Q: What does the starting design look like, and how does it sit on its target?
The target is the CRISPR-associated endoribonuclease Cas2 from Negativicutes: MKKFIVLIIYDIVDNKIRLKMVKCLERYGVRVQKSAFEALLNRKQYDAMIRQCSRLINPNIDSLRIYILDDLVKIYTWGIGERKEQDCVIL
The starting design is an antibody Fv: VH: EVQLQESGPGLVKPSQSLSLTCTVTGYSITNFAFWNWLRQLPGNKLEWMGYIRPGDMTTYNPSLKRRISITRDTSKNQFFLQLNSVTTEDTATYYCARILYSSLGEEAYWGQGTSVTVSS VL: DIQMTQTTSSLSASLGDRVTISCRASQDTRDELNWYQQKPDGTVKLLIYYADSLASGVPSRFSGSGSGTDYSLTISNLDQDDIATYFCQQYWDPPLTFGGGTKLEIK

The predicted pose of the binder on its target:
Amino acid sequence: MKKFIVLIIYDIVDNKIRLKMVKCLERYGVRVQKSAFEALLNRKQYDAMIRQCSRLINPNIDSLRIYILDDLVKIYTWGIGERKEQDCVIL
Amino acid sequence: EVQLQESGPGLVKPSQSLSLTCTVTGYSITNFAFWNWLRQLPGNKLEWMGYIRPGDMTTYNPSLKRRISITRDTSKNQFFLQLNSVTTEDTATYYCARILYSSLGEEAYWGQGTSVTVSS
Amino acid sequence: DIQMTQTTSSLSASLGDRVTISCRASQDTRDELNWYQQKPDGTVKLLIYYADSLASGVPSRFSGSGSGTDYSLTISNLDQDDIATYFCQQYWDPPLTFGGGTKLEIK
């Protein structure tokens, strides 16, 4: 199955629900900021991730943002968010 | 009041392409939801055809043998079904549907359905 | 693919009765199972999601139960408005698949 890179960004008001979102997204990818994850997914994994994440979102007060990134996207980092340059993509 | 409405030709000849439009009102198709096409074949057989999600991500039923394409036009708040190389076995009632998941539960809104006959 | 089976294709009952419609999956669906009601005019409505959760605006006389591969929809105190065909549908693993439907008629 073809895989693609996804950037997931969220703003969740409730601390308990935010921790659940972190635990959910850790099954799929790597935390790159306090409320941001990067993941390398196929279509089946993406469908499951989006279903599970959306169940945690209160649409009246929370937000979820997902970007689908091209394989050729260049990522530049500074500080503790630095992305390691390795043979394997850890997402 | 989210509403979905299917539109398109009711009669298509074999070997041609079937094209249907789902017009969505009361909700933006750029929001998170699963935007589905389904059909009901003779004998009450409901078949999921595929869905499109934000970012133009699509997942299709393998049974449609890559004859299917689901696309959208966000400026018109519409999404589309194209089914190529149709046969009489594609005669069905076609539905579009929005599936939404949230902490408030699951919501499903279906269009009223549109009948399509594939015949010479 | 996960096959969904509703062995009862039609069912006839009286007003006020209680009926149970069965649905069997060929594989564990992890409770990711919906029940839909299709009225004679073709209108489709979600009744139950996640095997046993009542959808918004649905009367509590509808209930879902089961897990794994065996699921049921129970309709209590049957009403004239319950004349419809009822479908189970799994959404654990694409392709999403439906049962064959159970048509309910009221005498």

A: All structures and outcomes here are computed, with no experimental check. Numbering is sequential along each chain. Heavy-chain CDR-H1 and CDR-H2 lie against the target helix bearing Tyr46, Asp47 and Ile50, while CDR-H3 reaches the following loop at Pro59. Light-chain acids pair with target Lys44, Arg51 and Arg55. Each design is compared with the reference, the best so far.

Q: Would dropping heavy-chain Pro54 to Ser mean missing a better binder?

A: No, predicted binding falls sharply. This CDR-H2 proline only grazes target Tyr46 and Ile68, yet serine leaves no reliable pose. Proline's rigidity may shape the loop.

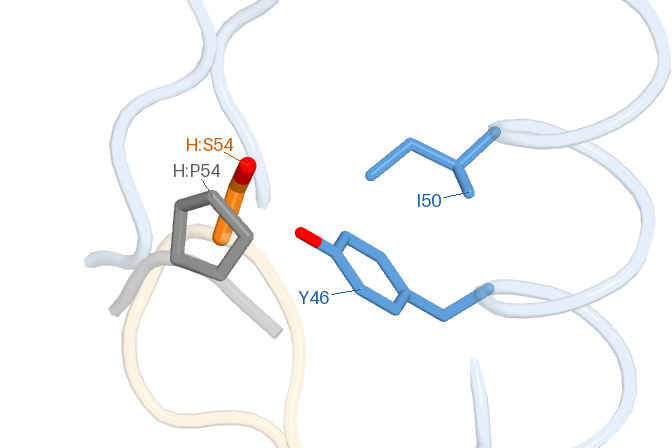
Heavy-chain Pro54 to Ser, overlaid on the reference pose near target Tyr46 and Ile50, with the old side chain gray, the new orange and target residues blue. These views use one predicted model apiece and draw its polar contacts as dashes; some don't hold up in repeat predictions, and the text doesn't count them.

Q: Do heavy-chain Arg53 to Glu and Tyr101 to Phe improve or spoil binding?

A: They are predicted to spoil it badly. Arg53 forms a salt bridge with target Asp47, and Tyr101 rests against target Arg51. The variant has no dependable placement. Glutamate may repel Asp47, but neither mutation is tested alone.

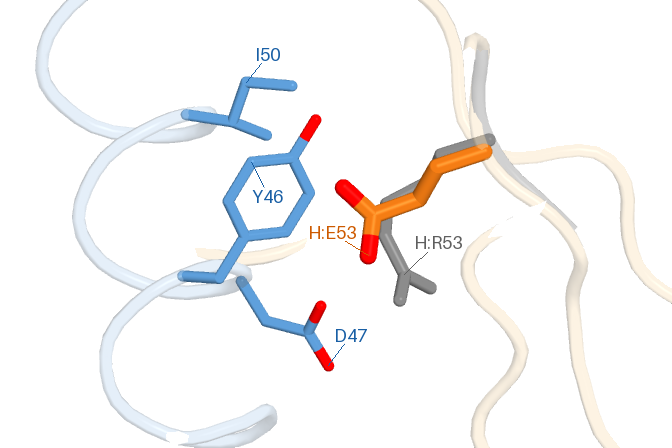
Heavy-chain Arg53 to Glu, overlaid on the reference pose near target Tyr46, Asp47 and Ile50.

Q: Is heavy-chain Ser102 to Ala going to bind worse?

A: Yes, far worse in the prediction. This CDR-H3 serine touches target Pro59, and alanine leaves the pose uncertain. The hydroxyl may support the loop, though the contacts don't show how.

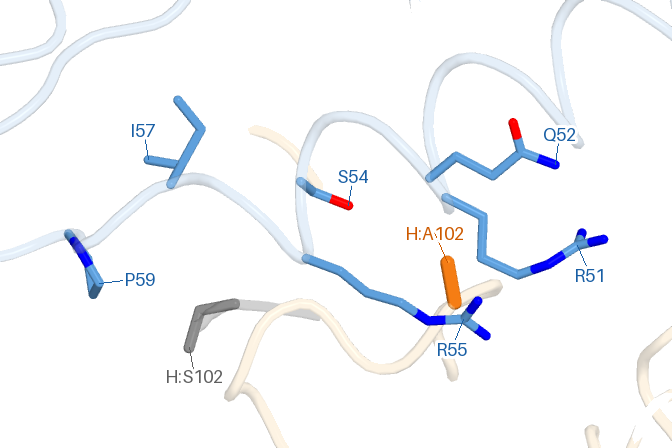
Heavy-chain Ser102 to Ala, overlaid on the reference pose near target Arg55, Ile57 and Pro59.

Q: Does heavy-chain Tyr51 to Lys with light-chain Asp93 to Tyr gain or lose affinity?

A: It loses much of its predicted affinity. Tyr51 hydrogen-bonds to target Asp47, and Asp93 pairs with target Lys44. With both replaced, no convincing complex emerges; either loss could be responsible.

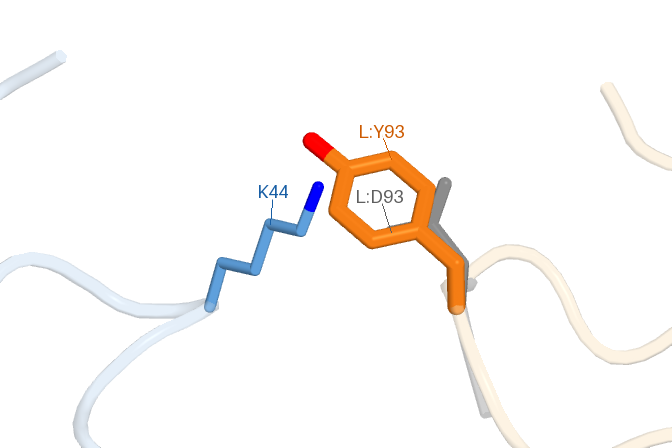
Light-chain Asp93 to Tyr, overlaid on the reference pose near target Lys44.

Q: I'm tempted to drop heavy-chain Tyr51 to Asp. Should I?

A: Yes, computed binding declines steeply, with no trustworthy pose. A ring that packs and hydrogen-bonds against target Asp47 becomes a short acid, which probably repels it.

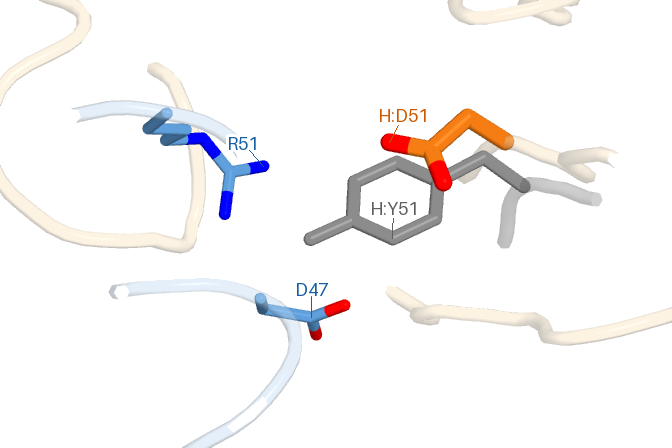
Heavy-chain Tyr51 to Asp, with target Asp47 and Arg51.

Q: Do heavy-chain Tyr51 to Phe and light-chain Tyr91 to Phe help or harm?

A: They do great harm to predicted binding, and the pose is unresolved. Both rings remain, but Tyr51 gives up the hydroxyl that bonds to target Asp47. That loss fits every substitution here, although Tyr91, which lies against target Arg51, may contribute.

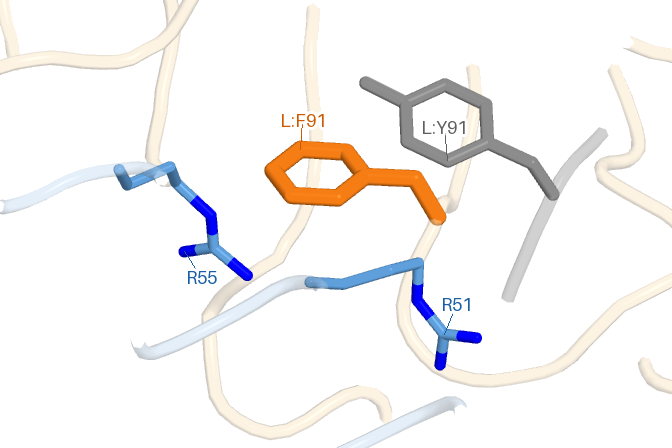
Light-chain Tyr91 to Phe, with target Arg51 and Arg55.

Q: Will heavy-chain Phe32 to Leu with Arg53 to Tyr bind worse?

A: No, it is predicted to bind better and becomes the reference. Leu32 keeps target Ile50 but loses Ile66. Tyr53 trades the salt bridge to target Asp47 for a hydrogen bond and packs against Tyr46, Asp47 and Ile50. Removing a positive charge near target Arg43 may help, but the mutations share the credit.

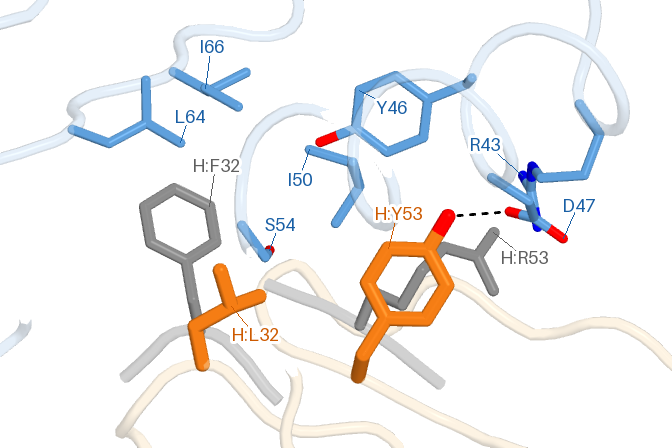
Heavy-chain Arg53 to Tyr and Phe32 to Leu, with target Arg43, Tyr46, Asp47, Ile50 and Ile66.

Q: Explain whether heavy-chain Ser102 to Thr gains or loses affinity.

A: Neither; predicted affinity is about the same, so the reference stands. Threonine keeps a hydroxyl and the contact with target Pro59. Heavy-chain Glu106 picks up a salt bridge to target Arg55, without evident benefit.

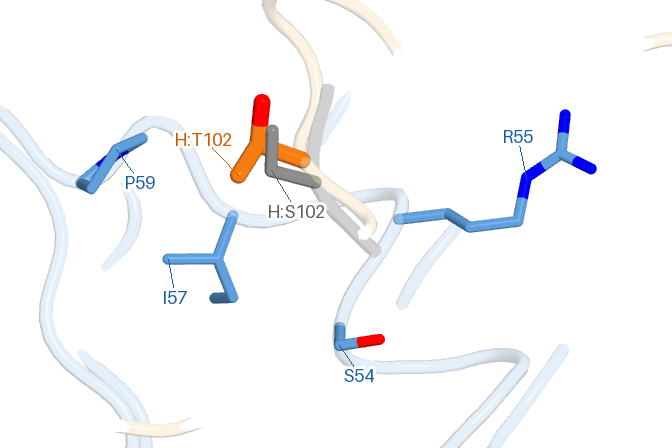
Heavy-chain Ser102 to Thr, with target Arg55 and Pro59.

Q: Would skipping heavy-chain Phe34 to Trp mean missing a better binder?

A: Yes, predicted binding improves, making this the reference. In CDR-H1, phenylalanine packs against target Ile50; tryptophan also reaches Arg51 and hydrogen-bonds to Asp47. Its larger ring and NH donor plausibly outweigh the loss of heavy-chain Tyr53's bond to Asp47.

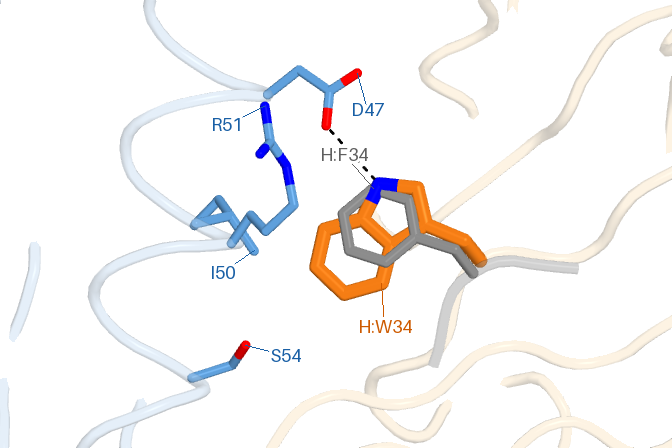
Heavy-chain Phe34 to Trp, with target Asp47, Ile50 and Arg51.

Q: Does heavy-chain Tyr101 to Gly improve or spoil binding?

A: It spoils predicted binding severely. Tyr101 now lies against target Arg51 and Arg55, with a backbone hydrogen bond to Ser54. Glycine gives no credible pose, perhaps because it removes the ring and loosens CDR-H3.

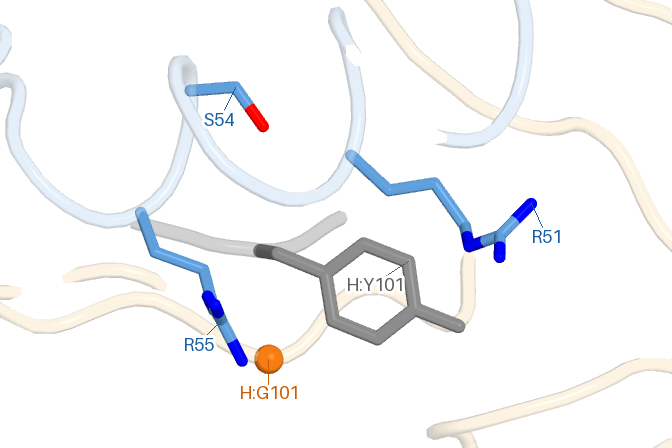
Heavy-chain Tyr101 to Gly, with target Arg51, Ser54 and Arg55.

Q: Is light-chain Glu32 to Asp with Trp92 to Arg going to bind worse?

A: No, better by prediction, and both enter the reference. The shorter CDR-L1 acid keeps its salt bridge to target Arg55, while position 92 only brushes target Arg51 either way. Heavy-chain Pro54 gains contact with target Ile50, but the contacts don't clearly explain the improvement.

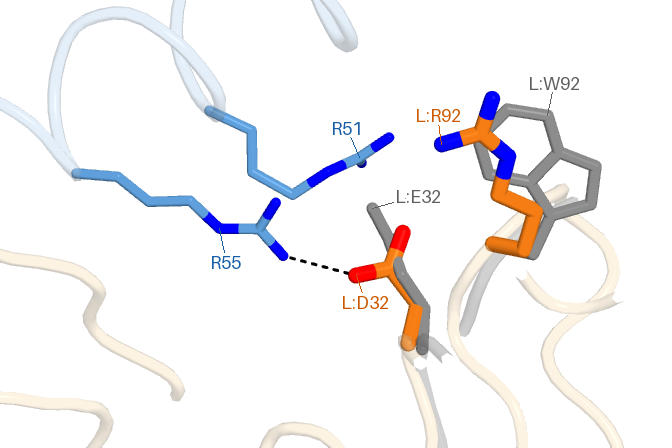
Light-chain Glu32 to Asp and Trp92 to Arg, with target Arg51 and Arg55.

Q: Does heavy-chain Glu106 to Asn with light-chain Pro94 to Ser gain or lose affinity?

A: It loses predicted affinity. Glu106's salt bridge to target Arg55 goes, as does Pro94's faint contact with target Asp47; neither replacement holds a steady contact. Light-chain Tyr50 engages Arg55, apparently without making up the difference.

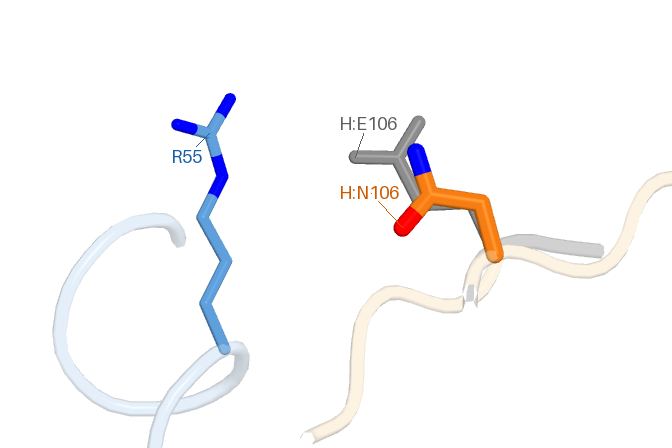
Heavy-chain Glu106 to Asn, with target Arg55.

Q: Can I drop heavy-chain Ser102 to Phe with light-chain Tyr91 to Phe?

A: Yes, modelled binding is much weaker. Phe102 touches target Ser54 instead of Pro59, while position 91 remains marginal to target Arg51 and Arg55. A bulky ring may suit the loop poorly, though the mutations aren't separated.

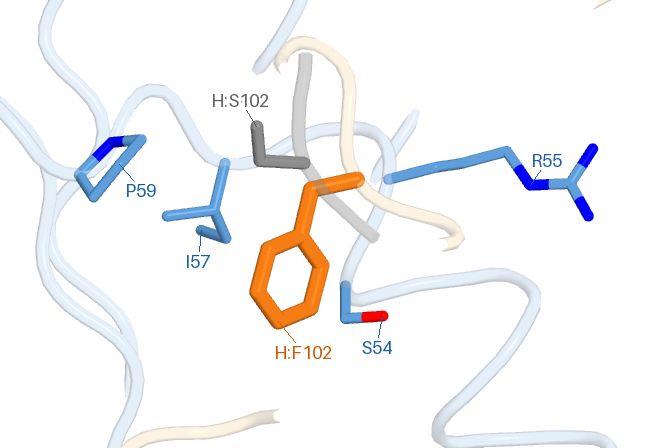
Heavy-chain Ser102 to Phe, with target Ser54 and Pro59.

Q: Do heavy-chain Ser102 to Thr and Glu106 to Leu help or harm?

A: They harm predicted binding. Thr102 still touches target Pro59, but leucine cannot pair with target Arg55. Since threonine alone is neutral on an earlier reference, losing the acid is the likelier cause.

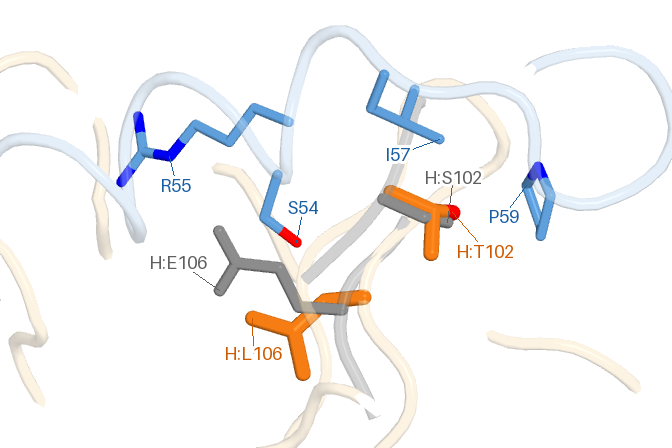
Heavy-chain Ser102 to Thr and Glu106 to Leu, with target Arg55 and Pro59.

Q: Will heavy-chain Trp34 to Phe with Ser103 to Ala bind worse?

A: Yes, it is expected to. Phe34 keeps its packing but loses the hydrogen bond to target Asp47. Ala103 retains backbone bonds to target Arg55 and Ile57, but only packs where serine's hydroxyl bonds to the backbone of Ile57 and Asn58. Both losses may matter.

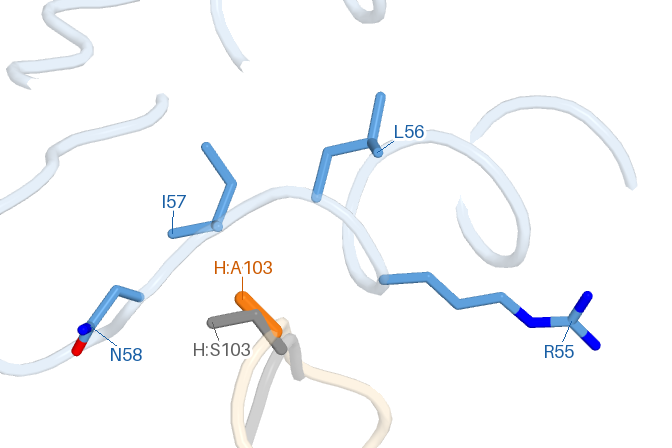
Heavy-chain Ser103 to Ala, with target Arg55, Ile57 and Asn58.

Q: Explain whether heavy-chain Tyr53 to Ser gains or loses affinity.

A: Predicted affinity drops greatly, and no firm pose remains. Tyrosine covers target Tyr46 and Asp47; serine is probably too small to fill that space.

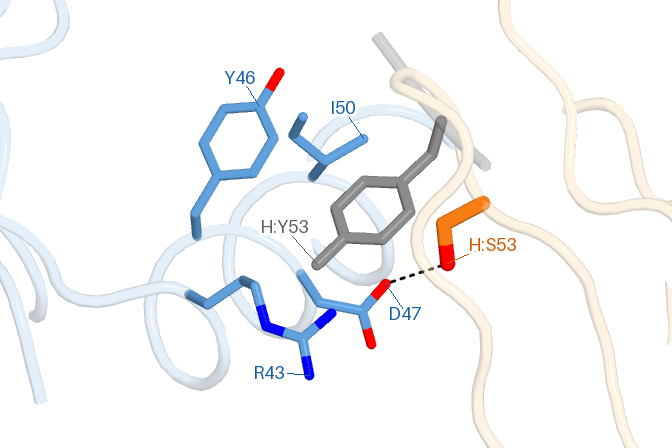
Heavy-chain Tyr53 to Ser, with target Tyr46 and Asp47.

Q: Would discarding light-chain Arg92 to Leu with Pro94 to Tyr cost me a better binder?

A: No, predicted binding is far poorer, with no settled placement. Arg92 and Pro94 only skim target Arg51 and Asp47, respectively, so lost contacts explain little. CDR-L3 may change shape.

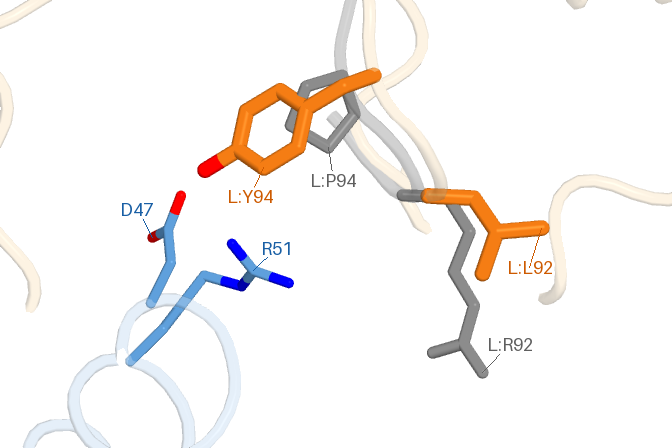
Light-chain Pro94 to Tyr and Arg92 to Leu, overlaid on the reference pose near target Asp47 and Arg51.

Q: Does light-chain Pro94 to Asp improve or spoil binding?

A: It spoils computed binding substantially. Where proline grazes target Asp47, aspartate forms a salt bridge with target Arg51. However, the pose shifts and light-chain Asp32 loses target Arg55, so the new pair seems to come at the expense of the existing fit.

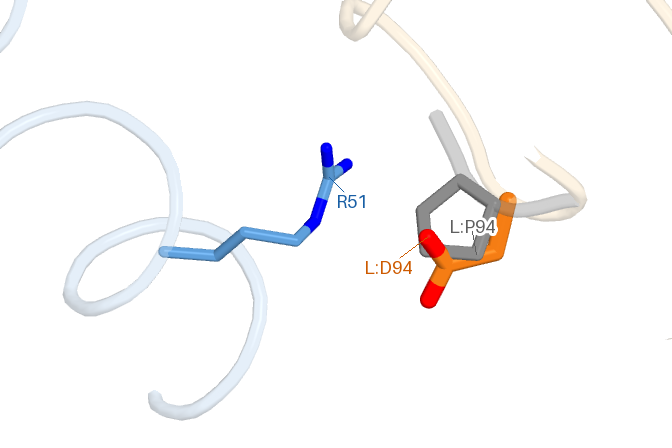
Light-chain Pro94 to Asp near target Arg51, with the old binder overlaid on the new pose.

Q: Which design is best overall?

A: The one carrying heavy-chain Phe32 to Leu, Phe34 to Trp and Arg53 to Tyr, plus light-chain Glu32 to Asp and Trp92 to Arg. It is predicted to bind far better than the start, with moderate confidence in its interface.
Its sequence is: VH: EVQLQESGPGLVKPSQSLSLTCTVTGYSITNLAWWNWLRQLPGNKLEWMGYIYPGDMTTYNPSLKRRISITRDTSKNQFFLQLNSVTTEDTATYYCARILYSSLGEEAYWGQGTSVTVSS VL: DIQMTQTTSSLSASLGDRVTISCRASQDTRDDLNWYQQKPDGTVKLLIYYADSLASGVPSRFSGSGSGTDYSLTISNLDQDDIATYFCQQYRDPPLTFGGGTKLEIK

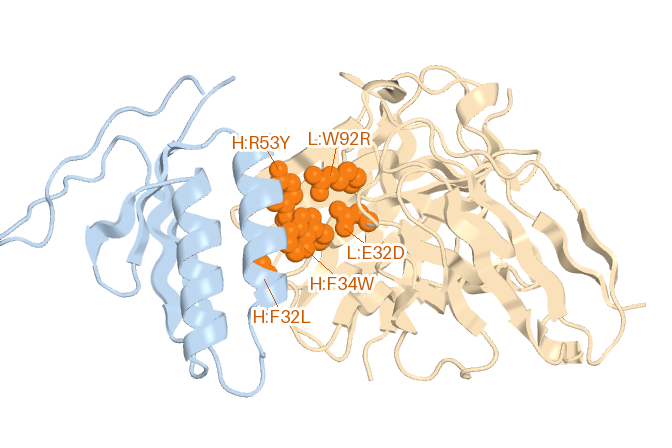
The final complex, with the target pale blue, the binder pale orange and side chains differing from the start as orange spheres.

Q: What does this target want from a binder?

A: The predictions favor aromatics along the target helix: heavy-chain Trp34 and Tyr51 donating hydrogen bonds to Asp47, Tyr53 covering Tyr46, and Tyr101 against Arg51. Heavy-chain Met57 supplies nonpolar contact with target Phe4 and Ile68, though it is never varied.

At the target's Ile57 to Pro59 loop, they favor small hydroxyl residues: serine or threonine at heavy-chain 102 and serine at 103. Target Arg55 appears to want acids, here heavy-chain Glu106 and light-chain Asp32.

They argue against placing acids near target Asp47, shrinking heavy-chain Tyr53 or Tyr101, and replacing heavy-chain Pro54 or light-chain Pro94, however slight a proline's contacts look.